# Stepwise mutation of a three-helix minibinder against a SpoU-type methyltransferase domain

The target is a bacterial protein domain of the tRNA/rRNA methyltransferase SpoU type, a family whose members methylate RNA.

Target sequence: MSTFDLIVGIHSIAEAIICRPNSVRKIIATQDGLKEFRKKTRLDKELKQFDVKTVGPHEVQKMAEQFYKELEMTFQRVPSQIFMVVDPVETYDLAWLYEEIDKSDRYKILCLDQVTDVHNAAAIMRTAAFYGVNCVVTGAKGHFGTGPSFARIASGAIEHVDIVICSSLPKAITKLIEKGVSVIGFSEHASEGGEGVDTSGHVALVLGAEDVGMSNAVSRVVEHRVAIKPLGNIKSLNVSVAAAIAMERWLK

The binder is a 66-residue minibinder with three helices.

Starting design: MSRNVILNAEEYEIVDAAVDFLRDNFDDEEYEDAPPEEREAADAIAQAIKFLIRAKRAYIRRMQAQ

Predicted starting complex, target first:
């Protein structure tokens, strides 16, 4: 586990500053990078509270490369001549989740079963943030990484959606059902719709891997299974697209 | 046709304990790649857990209503 994250991209930097200003360690930029950042974000006042180091264009990329190397990541040139060093985003366990549910009138959950591709996970996180999903739950095995690559791809969405990592997703699902959460699973082989499911209270959507769907263990414990009906010759959707449709149908 | 079992308070405590026991001690993931006949046992246990949870929730709702 790294002791810091790198945030690149003007919008991701702005989101982190707004959501967790106390986690910001330093901002490194050129004068032109700061000018563009201020123009696009209007966070001039907020910047005053941080350690902002202004350097030349060659030096900003050289410094970024050193941080990438420390994180054991392949270097990519930072866009807009600005980047930020922050504390890592926090993840939570099931005990935390159960307490959050008990405090809430309506808690919206997205369970990801075997979603390991970071680009699919980041797209799902962005859509989840758009729909006000409270958290994403994933198993400790076969999940996407929450490191700096994921934070960059998620475009600040990681700041708005909590991430819960559990040891057993099937056991977590049975506990969610026991707590009164309406759990809907997506399966290409489902014949059931979802028309009768009451989603006005706590609700969880379960998505599996694009090619295999939900694991057998997860599928056995889900009470309601639905499919997005293909009307043509292609029988499945990318998991991030399926997630967006499911969120539109059941999480608004 | 699905029917909820009507529990009294003592039966509720037994069902609550049974759900915890089965959930904590049944390793469904061990059966992920098992032959179909072994999966029948996993299916049966999963259905039992779901049935017991349904009974628990019906009791809780009844107590909350009065």
């Amino acid at each position: 586990m790294s002791t810091f994250d790198l945030i690149v991209g003007i919008h991701s930097i702005a989101e982190a500053i707004i959501c967790r200003p106390n986690s910001v360690r330093k901002i490194i930029a050129t004068q032109d990078g700061l000018k563009e950042f201020r123009k696009k974000t209007r966070l001039d006042k907020e910047l005053k509270q941080f350690d902002v180091k202004t350097v030349g264009p060659h030096e900003v990329q050289k410094m970024a490369e050193q941080f990438y190397k420390e994180l054991e990541m392949t270097f990519q040139r930072v866009p807009s001549q600005i980047f930020m060093v922050v504390d890592p985003v926090e993840t939570y366990d099931l005990a935390w989740l159960y307490e959050e549910i008990d405090k809430s009138d309506r808690y919206k959950i997205l369970c990801l079963d075997q979603v390991t591709d970071v680009h699919n996970a980041a797209a799902i996180m962005r859509t989840a943030a758009f729909y006000g999903v409270n958290c994403v739950v994933t198993g400790a095995k076969g999940h996407f990484g929450t490191g700096p690559s994921f934070a960059r791809i998620a475009s600040g969405a990681i700041e708005h959606v909590d991430i819960v990592i559990c040891s057993s997703l099937p056991k977590a699902i049975t506990k969610l059902i026991e707590k009164g959460v309406s759990v809907i699973g997506f399966s290409e082989h489902a014949s059931e719709g979802g028309e009768g499911v009451d989603t006005s209270g706590h609700v969880a959507l379960v998505l599996g891997a694009e090619d295999v769907g939900m694991s057998n263990a997860v599928s056995r414990v889900v009470e309601h299974r639905v499919a997005i009906k293909p009307l043509g010759n292609i029988k499945s959707l990318n998991v991030s697209v399926a997630a967006a449709i499911a969120m539109e149908r059941w999480l608004k | 046709m699905s029917r909820n079992v009507i529990l009294n308070a003592e039966e509720y405590e037994i069902v609550d304990a049974a759900v915890d026991f089965l959930r904590d001690n049944f390793d469904d993931e061990e059966y992920e790649d098992a032959p179909p006949e072994e999966r029948e046992a996993a299916d049966a246990i999963a259905q039992a857990i779901k049935f017991l949870i349904r009974a628990k929730r019906a009791y809780i709702r009844r107590m909350q209503a009065q």

Every structure here is a model, and every effect on binding is a prediction obtained by scoring those modelled interfaces; nothing has been measured, and whether any design really binds is unknown.

The starting design sits on two target helices, one running through K171, T174, K175 and E178, the other through N216, A217 and R220, along with nearby loops. From binder helix 1, R23 reaches K171, T174, K175 and E178, pairing its charge with E178, while D16 and D20 lie near that same acidic residue. Helix 2 brings D28 to R220, E29 to P170 and E32 to S215, N216 and A217. Helix 3 supplies the longest strip: A42, D43 and A46 against R220, I49 and I53 against T174, K50 near R220 and V221, and K56 and R57 around E178. The surface is mixed, with basic residues, one prominent acid and small apolar patches.

Each mutant below is compared with the reference, meaning the best design so far. At the outset that is the starting design.

## 1. V to T at position 19 with E to I at position 32

This mutant carries two mutations. On helix 1, V19 makes only slight contact with the target's E178. On helix 2, E32 packs against S215 and N216 and hydrogen-bonds with N216 and A217.

Basically, the V19T and E32I pair is predicted to push binding downward. The starting design stays the reference. The model finds no placement of this mutant that can be trusted, so no new contacts can be read. Isoleucine cannot form the side-chain hydrogen bonds that E32 makes, which may contribute, but the two mutations are not separated.

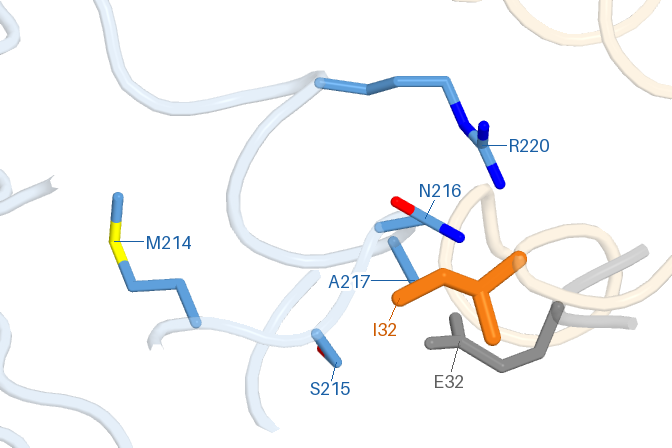
Close-up of E32I laid onto the earlier design's pose, with the old side chain gray, the new one orange and target residues M214, S215, N216, A217 and R220 blue. Only one of the repeated predictions is pictured each time, with dashes for its possible hydrogen bonds; the discussion ignores those that don't recur across predictions.

## 2. R to K at position 23 with Y to F at position 31

R23, on helix 1, packs on the target's K171 and K175, hydrogen-bonds to T174 and forms a salt bridge with E178. Y31, on helix 2, only grazes R220.

It is the combination of R23K and Y31F whose consequences are reported here: predicted binding worsens. The reference is unchanged. Again the mutant has no reliable modelled position. Lysine keeps the positive charge but is less able to make several polar contacts at once, a possible reason for the loss; the share owed to Y31F cannot be told from this mutant.

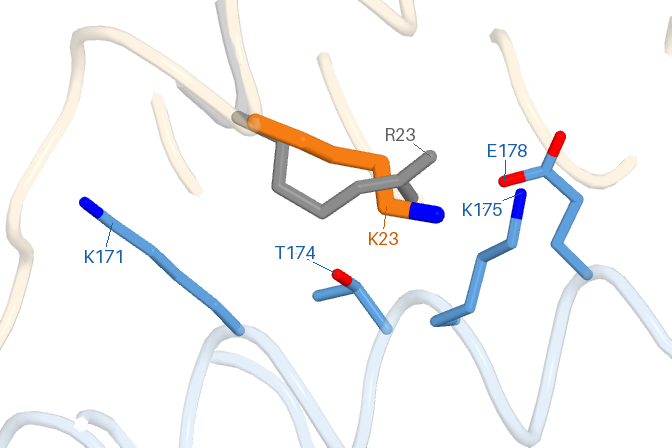
Close-up of R23K laid onto the earlier design's pose, with target residues K171, T174, K175 and E178.

## 3. V to I at position 19

V19 returns, now mutated alone and to a larger apolar residue. In the reference it has only marginal contact with the target's E178.

Annotation for V19I: strongly affinity-enhancing, as predicted. This mutant becomes the reference. The direct contact of I19 is as marginal as that of valine, while R57 on helix 3 gains a side-chain hydrogen bond to the backbone of E178. The local contacts do not account for so large a gain; the extra apolar bulk may act within the binder, though that is only an inference.

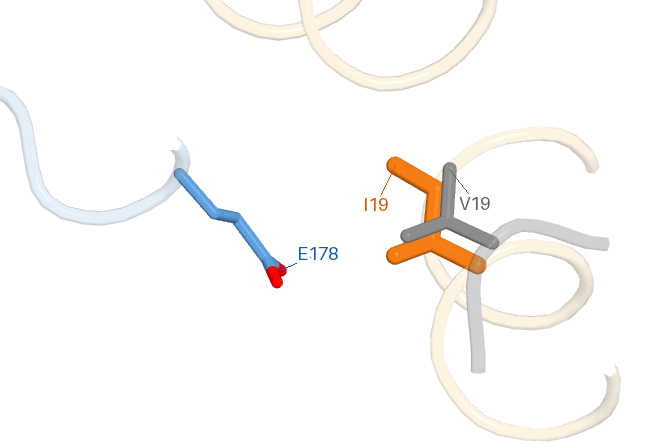
Close-up of V19I beside target residue E178.

## 4. E to S at position 29

E29, on helix 2, packs on the target's P170 and A217.

Basically, E29S is predicted to push binding downward, and the reference stands. The shorter S29 keeps only a faint touch on A217 and loses P170, and the R57 hydrogen bond to the backbone of E178 disappears as well. The likely reason is size: serine is too small to cover the surface that glutamate covers.

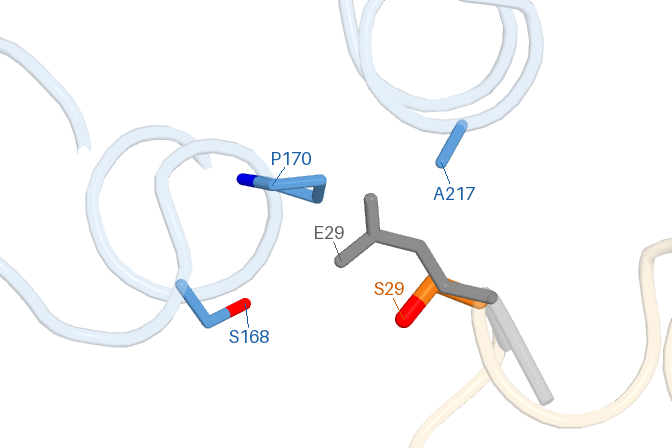
Close-up of E29S with target residues S168, P170 and A217.

## 5. D to M at position 28 with A to F at position 41

On helix 2, D28 forms a salt bridge with the target's R220. On helix 3, A41 has no steady contact with the target.

It is the D28M and A41F pair whose consequences are reported here: predicted binding improves. The double mutant becomes the reference. M28 gives up the salt bridge and packs on P170 and A217, while F41 still makes no steady target contact. Nearby, E29 now packs on and hydrogen-bonds to S168 but leaves A217; E32 packs on S215 but loses a hydrogen bond to N216; and R23 loses a backbone hydrogen bond to K171. Methionine's apolar side chain plausibly suits the patch at P170 and A217, but neither mutation can be credited alone.

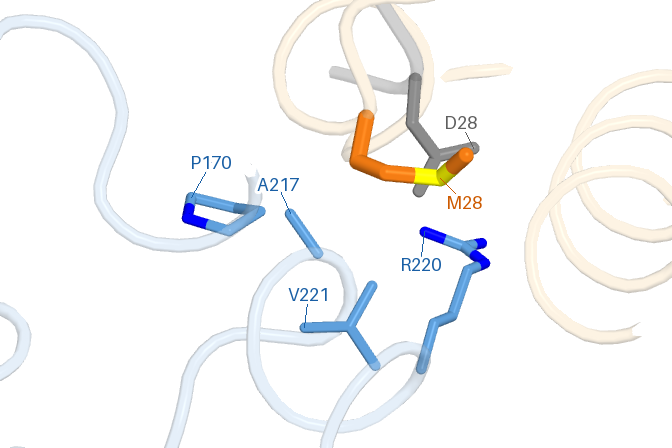
Close-up of D28M with target residues P170, A217, R220 and V221.

## 6. D to W at position 24

D24 sits on helix 1, next to R23, and has only a light contact with the target's K171.

Annotation for D24W: affinity-reducing, by prediction. The mutation is not kept. W24 touches K171 no more firmly than aspartate did, even though neighbouring R23 gains packing on T174 and a hydrogen bond to its backbone. The contacts therefore do not explain the loss. One possibility is that removing a negative charge beside a lysine costs something that the bulky aromatic ring does not repay.

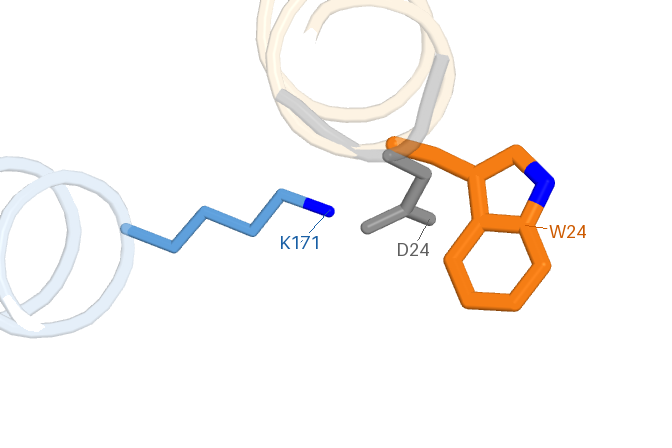
Close-up of D24W beside target residue K171.

## 7. K to A at position 50

K50, on helix 3, hydrogen-bonds to the backbone of the target's R220 and packs on V221 and E223. It also lies near R225, which carries the same charge.

Basically, K50A pushes predicted binding nowhere, and the reference is kept. A50 has no steady target contact, while M28 gains packing on R220. Losing every lysine contact at so little predicted cost suggests that they add little overall, perhaps because the repulsion from R225 goes with them.

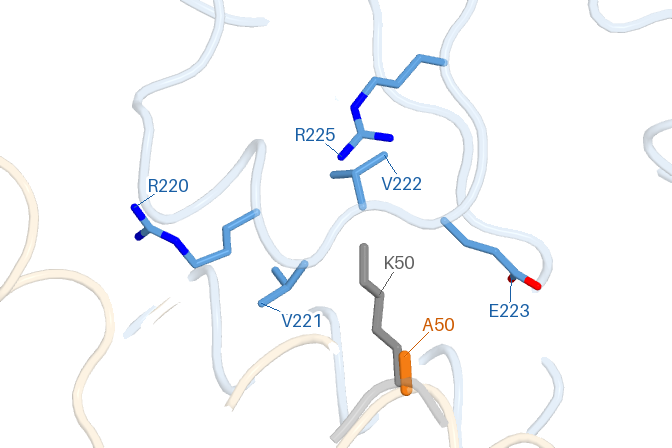
Close-up of K50A with target residues R220, V221, V222, E223 and R225.

## 8. K to D at position 50

The same lysine, with the same contacts to R220, V221 and E223, is now replaced by an acid.

It is K50D whose consequences are reported here: predicted binding worsens sharply. The reference remains. The model gives no dependable position for this mutant, so its contacts are unknown. An acid here would face the target's E223, and that like charge may be part of the problem, although R220 and R225 are also close.

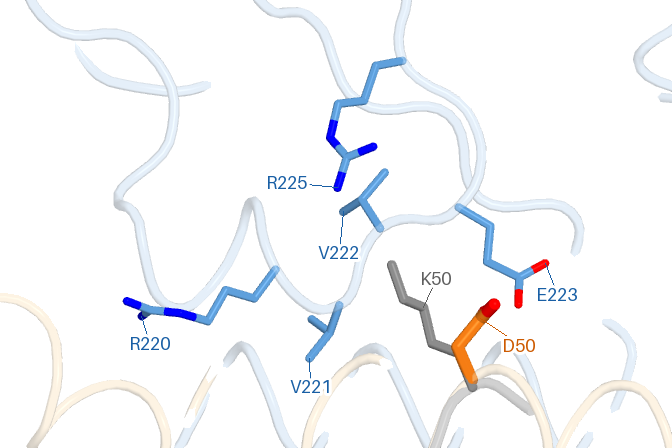
Close-up of K50D laid onto the earlier design's pose, with target residues R220, V221, V222, E223 and R225.

## 9. R to Q at position 54

R54, one helical turn beyond K50, forms a salt bridge with the target's E223.

Annotation for R54Q: predicted to be affinity-neutral. The reference does not change. Q54 has no steady contact with the target, and R57 loses its packing on G180. Glutamine has no charge with which to pair E223, yet the prediction barely registers the missing salt bridge, so that bridge probably contributes little in this setting.

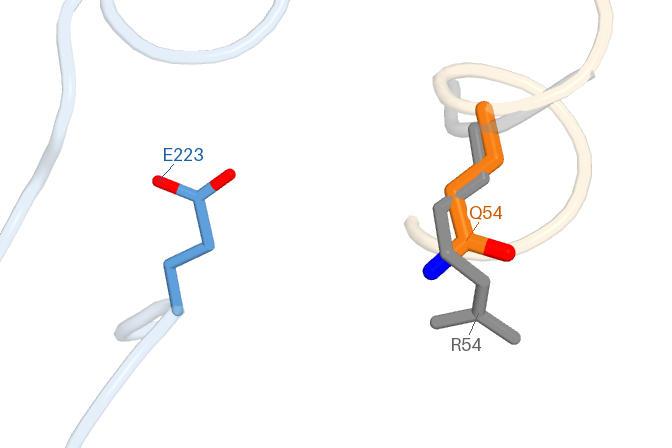
Close-up of R54Q beside target residue E223.

## 10. R to Y at position 57

R57, near the end of helix 3, packs on the target's E178 and G180, and its side chain hydrogen-bonds to the backbone of E178.

Basically, R57Y is predicted to push binding steeply downward. The mutation is dropped. Y57 finds no steady target contact, so everything the arginine does here is lost. Tyrosine also lacks the positive charge that suits a site beside E178, a likely factor.

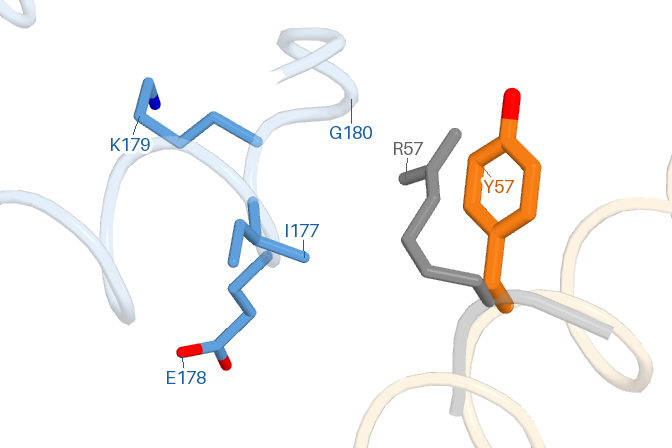
Close-up of R57Y with target residues I177, E178, K179 and G180.

## 11. R to H at position 23

In the current reference, R23 still packs on the target's K171 and K175, hydrogen-bonds to T174 and pairs with E178.

It is R23H whose consequences are reported here: binding is predicted to worsen by a wide margin. The reference holds. H23 hydrogen-bonds to T174, packs on T174 and K175 and makes a backbone hydrogen bond to K171, but has no salt bridge with E178. M28 gains packing on R220, while E29 loses S168 and R57 loses its packing on E178. Histidine is shorter than arginine and mostly uncharged at neutral pH, which may explain the lost pairing.

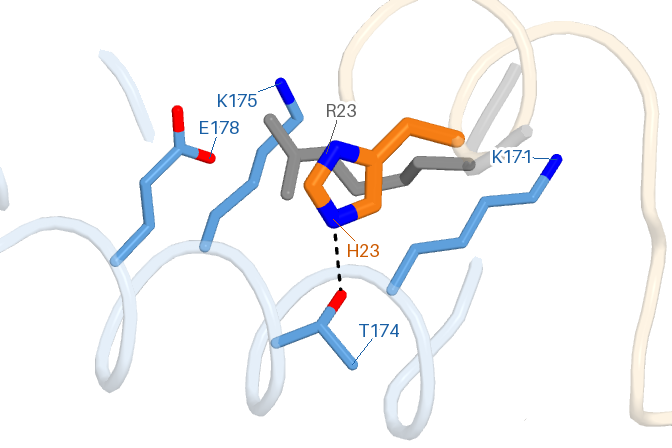
Close-up of R23H with target residues K171, T174, K175 and E178.

## 12. R to W at position 23

The same arginine, with its contacts to K171, T174, K175 and E178, is replaced by a large aromatic residue.

Annotation for R23W: strongly affinity-reducing in the prediction. R23 is retained. No credible placement emerges for the mutant. Tryptophan offers bulk but no positive charge for E178, a plausible source of the loss.

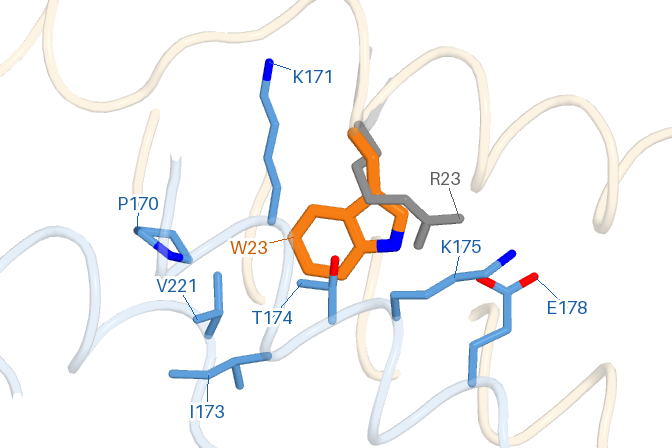
Close-up of R23W laid onto the earlier design's pose, with target residues P170, K171, I173, T174, K175, E178 and V221.

## 13. R to K at position 23

This mutation appeared earlier alongside Y31F. Here it stands alone, in the reference carrying I19, M28 and F41, where R23 has the same contacts as before.

Basically, R23K is predicted to push binding far downward, and the reference is unchanged. K23 keeps the salt bridge with E178 and packs on T174, but loses the hydrogen bond to T174 and the packing on K171 and K175. Farther away, M28 loses P170, and both I49 and I53 lose T174. Charge alone thus seems insufficient; arginine's larger, more versatile polar group probably matters too.

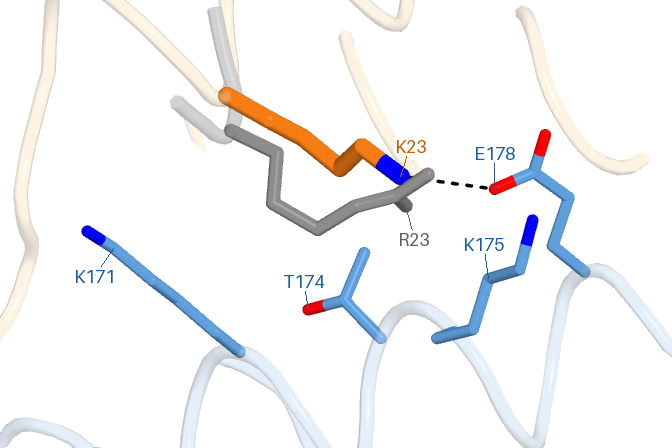
Close-up of R23K with target residues K171, T174, K175 and E178.

## 14. K to L at position 50

K50 still hydrogen-bonds to the backbone of the target's R220, packs on V221 and E223, and lies near the like-charged R225.

It is K50L whose consequences are reported here: predicted binding improves. This mutant becomes the reference. L50 keeps the packing on V221 and E223 without the hydrogen bond or the nearby like charge. An apolar side chain is a natural partner for V221, which probably accounts for the gain.

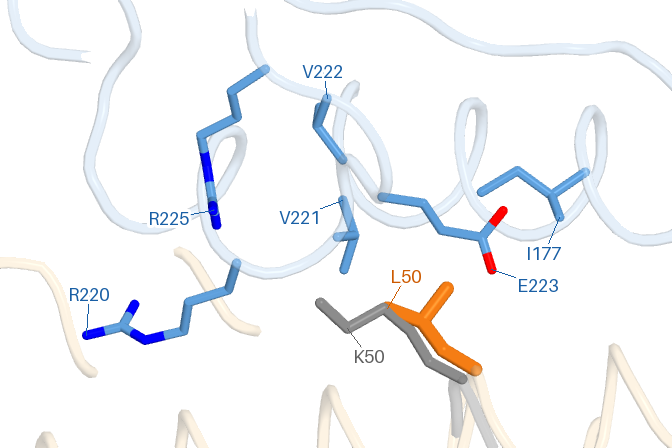
Close-up of K50L with target residues I177, R220, V221, V222, E223 and R225.

## 15. R to L at position 57

In the new reference, R57 packs on the target's E178 and G180.

Annotation for R57L: predicted to be strongly affinity-reducing. The arginine stays. The mutant's modelled position is too uncertain to read contacts from. Leucine, like tyrosine before it, brings no positive charge to the neighbourhood of E178, a reason consistent with both results.

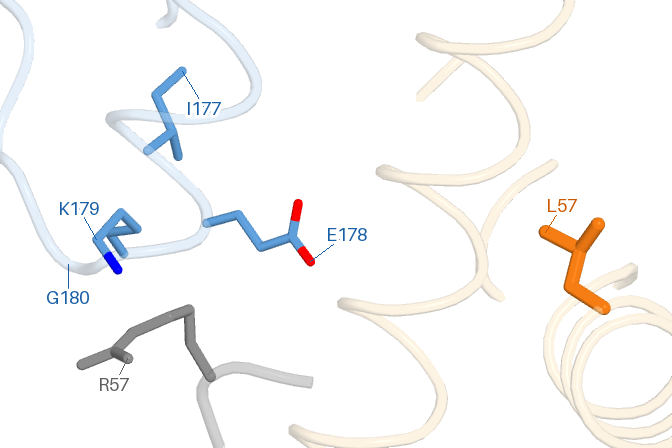
Close-up of R57L laid onto the earlier design's pose, with target residues I177, E178, K179 and G180.

## 16. R to K at position 23

The mutation is repeated now that L50 is in place. R23 again contacts K171, T174, K175 and E178.

Basically, R23K is once more predicted to push binding far downward. The reference is kept. This time K23 retains both the hydrogen bond to T174 and the salt bridge with E178, and packs on T174, but its packing on K171 and K175 is gone. I49 also loses T174, and K56 loses its packing on E178. The smaller reach of lysine's polar group remains the likeliest reason.

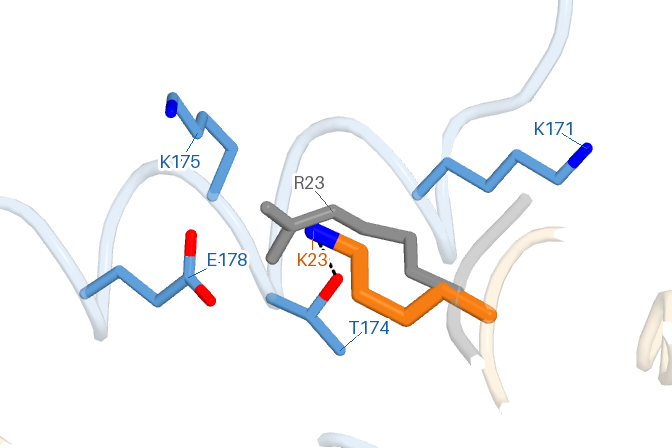
Close-up of R23K, in the reference carrying L50, with target residues K171, T174, K175 and E178.

## 17. L to Q at position 50

L50 packs on the target's V221 and E223.

It is L50Q whose consequences are reported here: binding is predicted to worsen, and L50 is retained. Q50 gains a side-chain hydrogen bond to the backbone of V221 but loses the packing, and R54 loses its salt bridge with E223. A polar side chain probably suits the V221 patch less well than an apolar one.

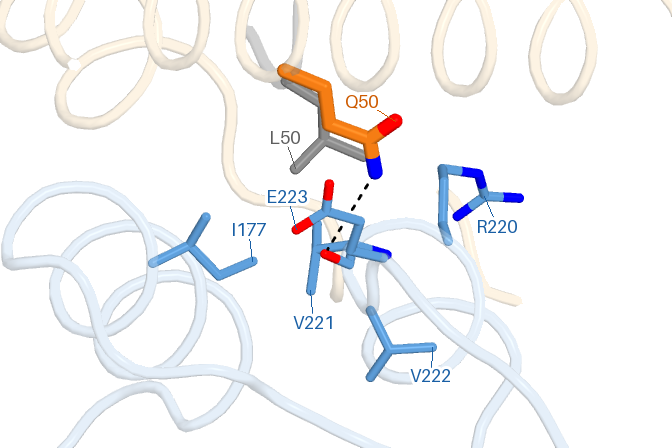
Close-up of L50Q with target residues I177, R220, V221, V222 and E223.

## Final design and what this target wants

The best design overall is the mutant from section 14, which carries V19I, D28M, A41F and K50L. It is predicted to bind far better than the starting design, and its modelled interface is confident.

Final design: MSRNVILNAEEYEIVDAAIDFLRDNFDMEEYEDAPPEEREFADAIAQAILFLIRAKRAYIRRMQAQ

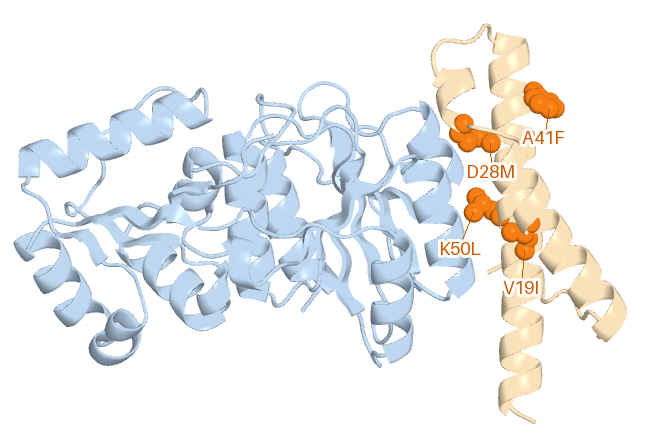
The whole final complex, with the target pale blue, the binder pale orange and the side chains that differ from the start shown as orange spheres.

The predictions favor arginine at binder positions 23 and 57, both beside the target's E178. At position 23, lysine, histidine and tryptophan all fare much worse when tested alone, and lysine does so even with its salt bridge intact: the site seems to want arginine's breadth of contact as well as its charge. At position 57, neither tyrosine nor leucine is an adequate substitute.

Position 50, facing V221 and E223, favors an apolar side chain that fills space. Leucine is best, lysine and alanine are about equal, glutamine falls behind leucine, and aspartate is to be avoided. Position 29 favors glutamate over the smaller serine, in keeping with its contacts around P170 and S168.

Other lessons are less certain. Isoleucine at position 19 helps greatly, though its target contacts do not show why. Methionine at position 28 fits the P170 and A217 patch, but it arrived together with phenylalanine at position 41, so their shares are unknown. Glutamate at position 32 is well placed for N216 and A217, yet its replacement was tried only alongside another mutation. Tryptophan at position 24 is disfavored, and the salt bridge from R54 to E223 appears dispensable.

Some contacts were never tested by mutation: D43 with R220, I49 and I53 against T174, and K56 with E178. They are sensible features to preserve, on the strength of the model alone.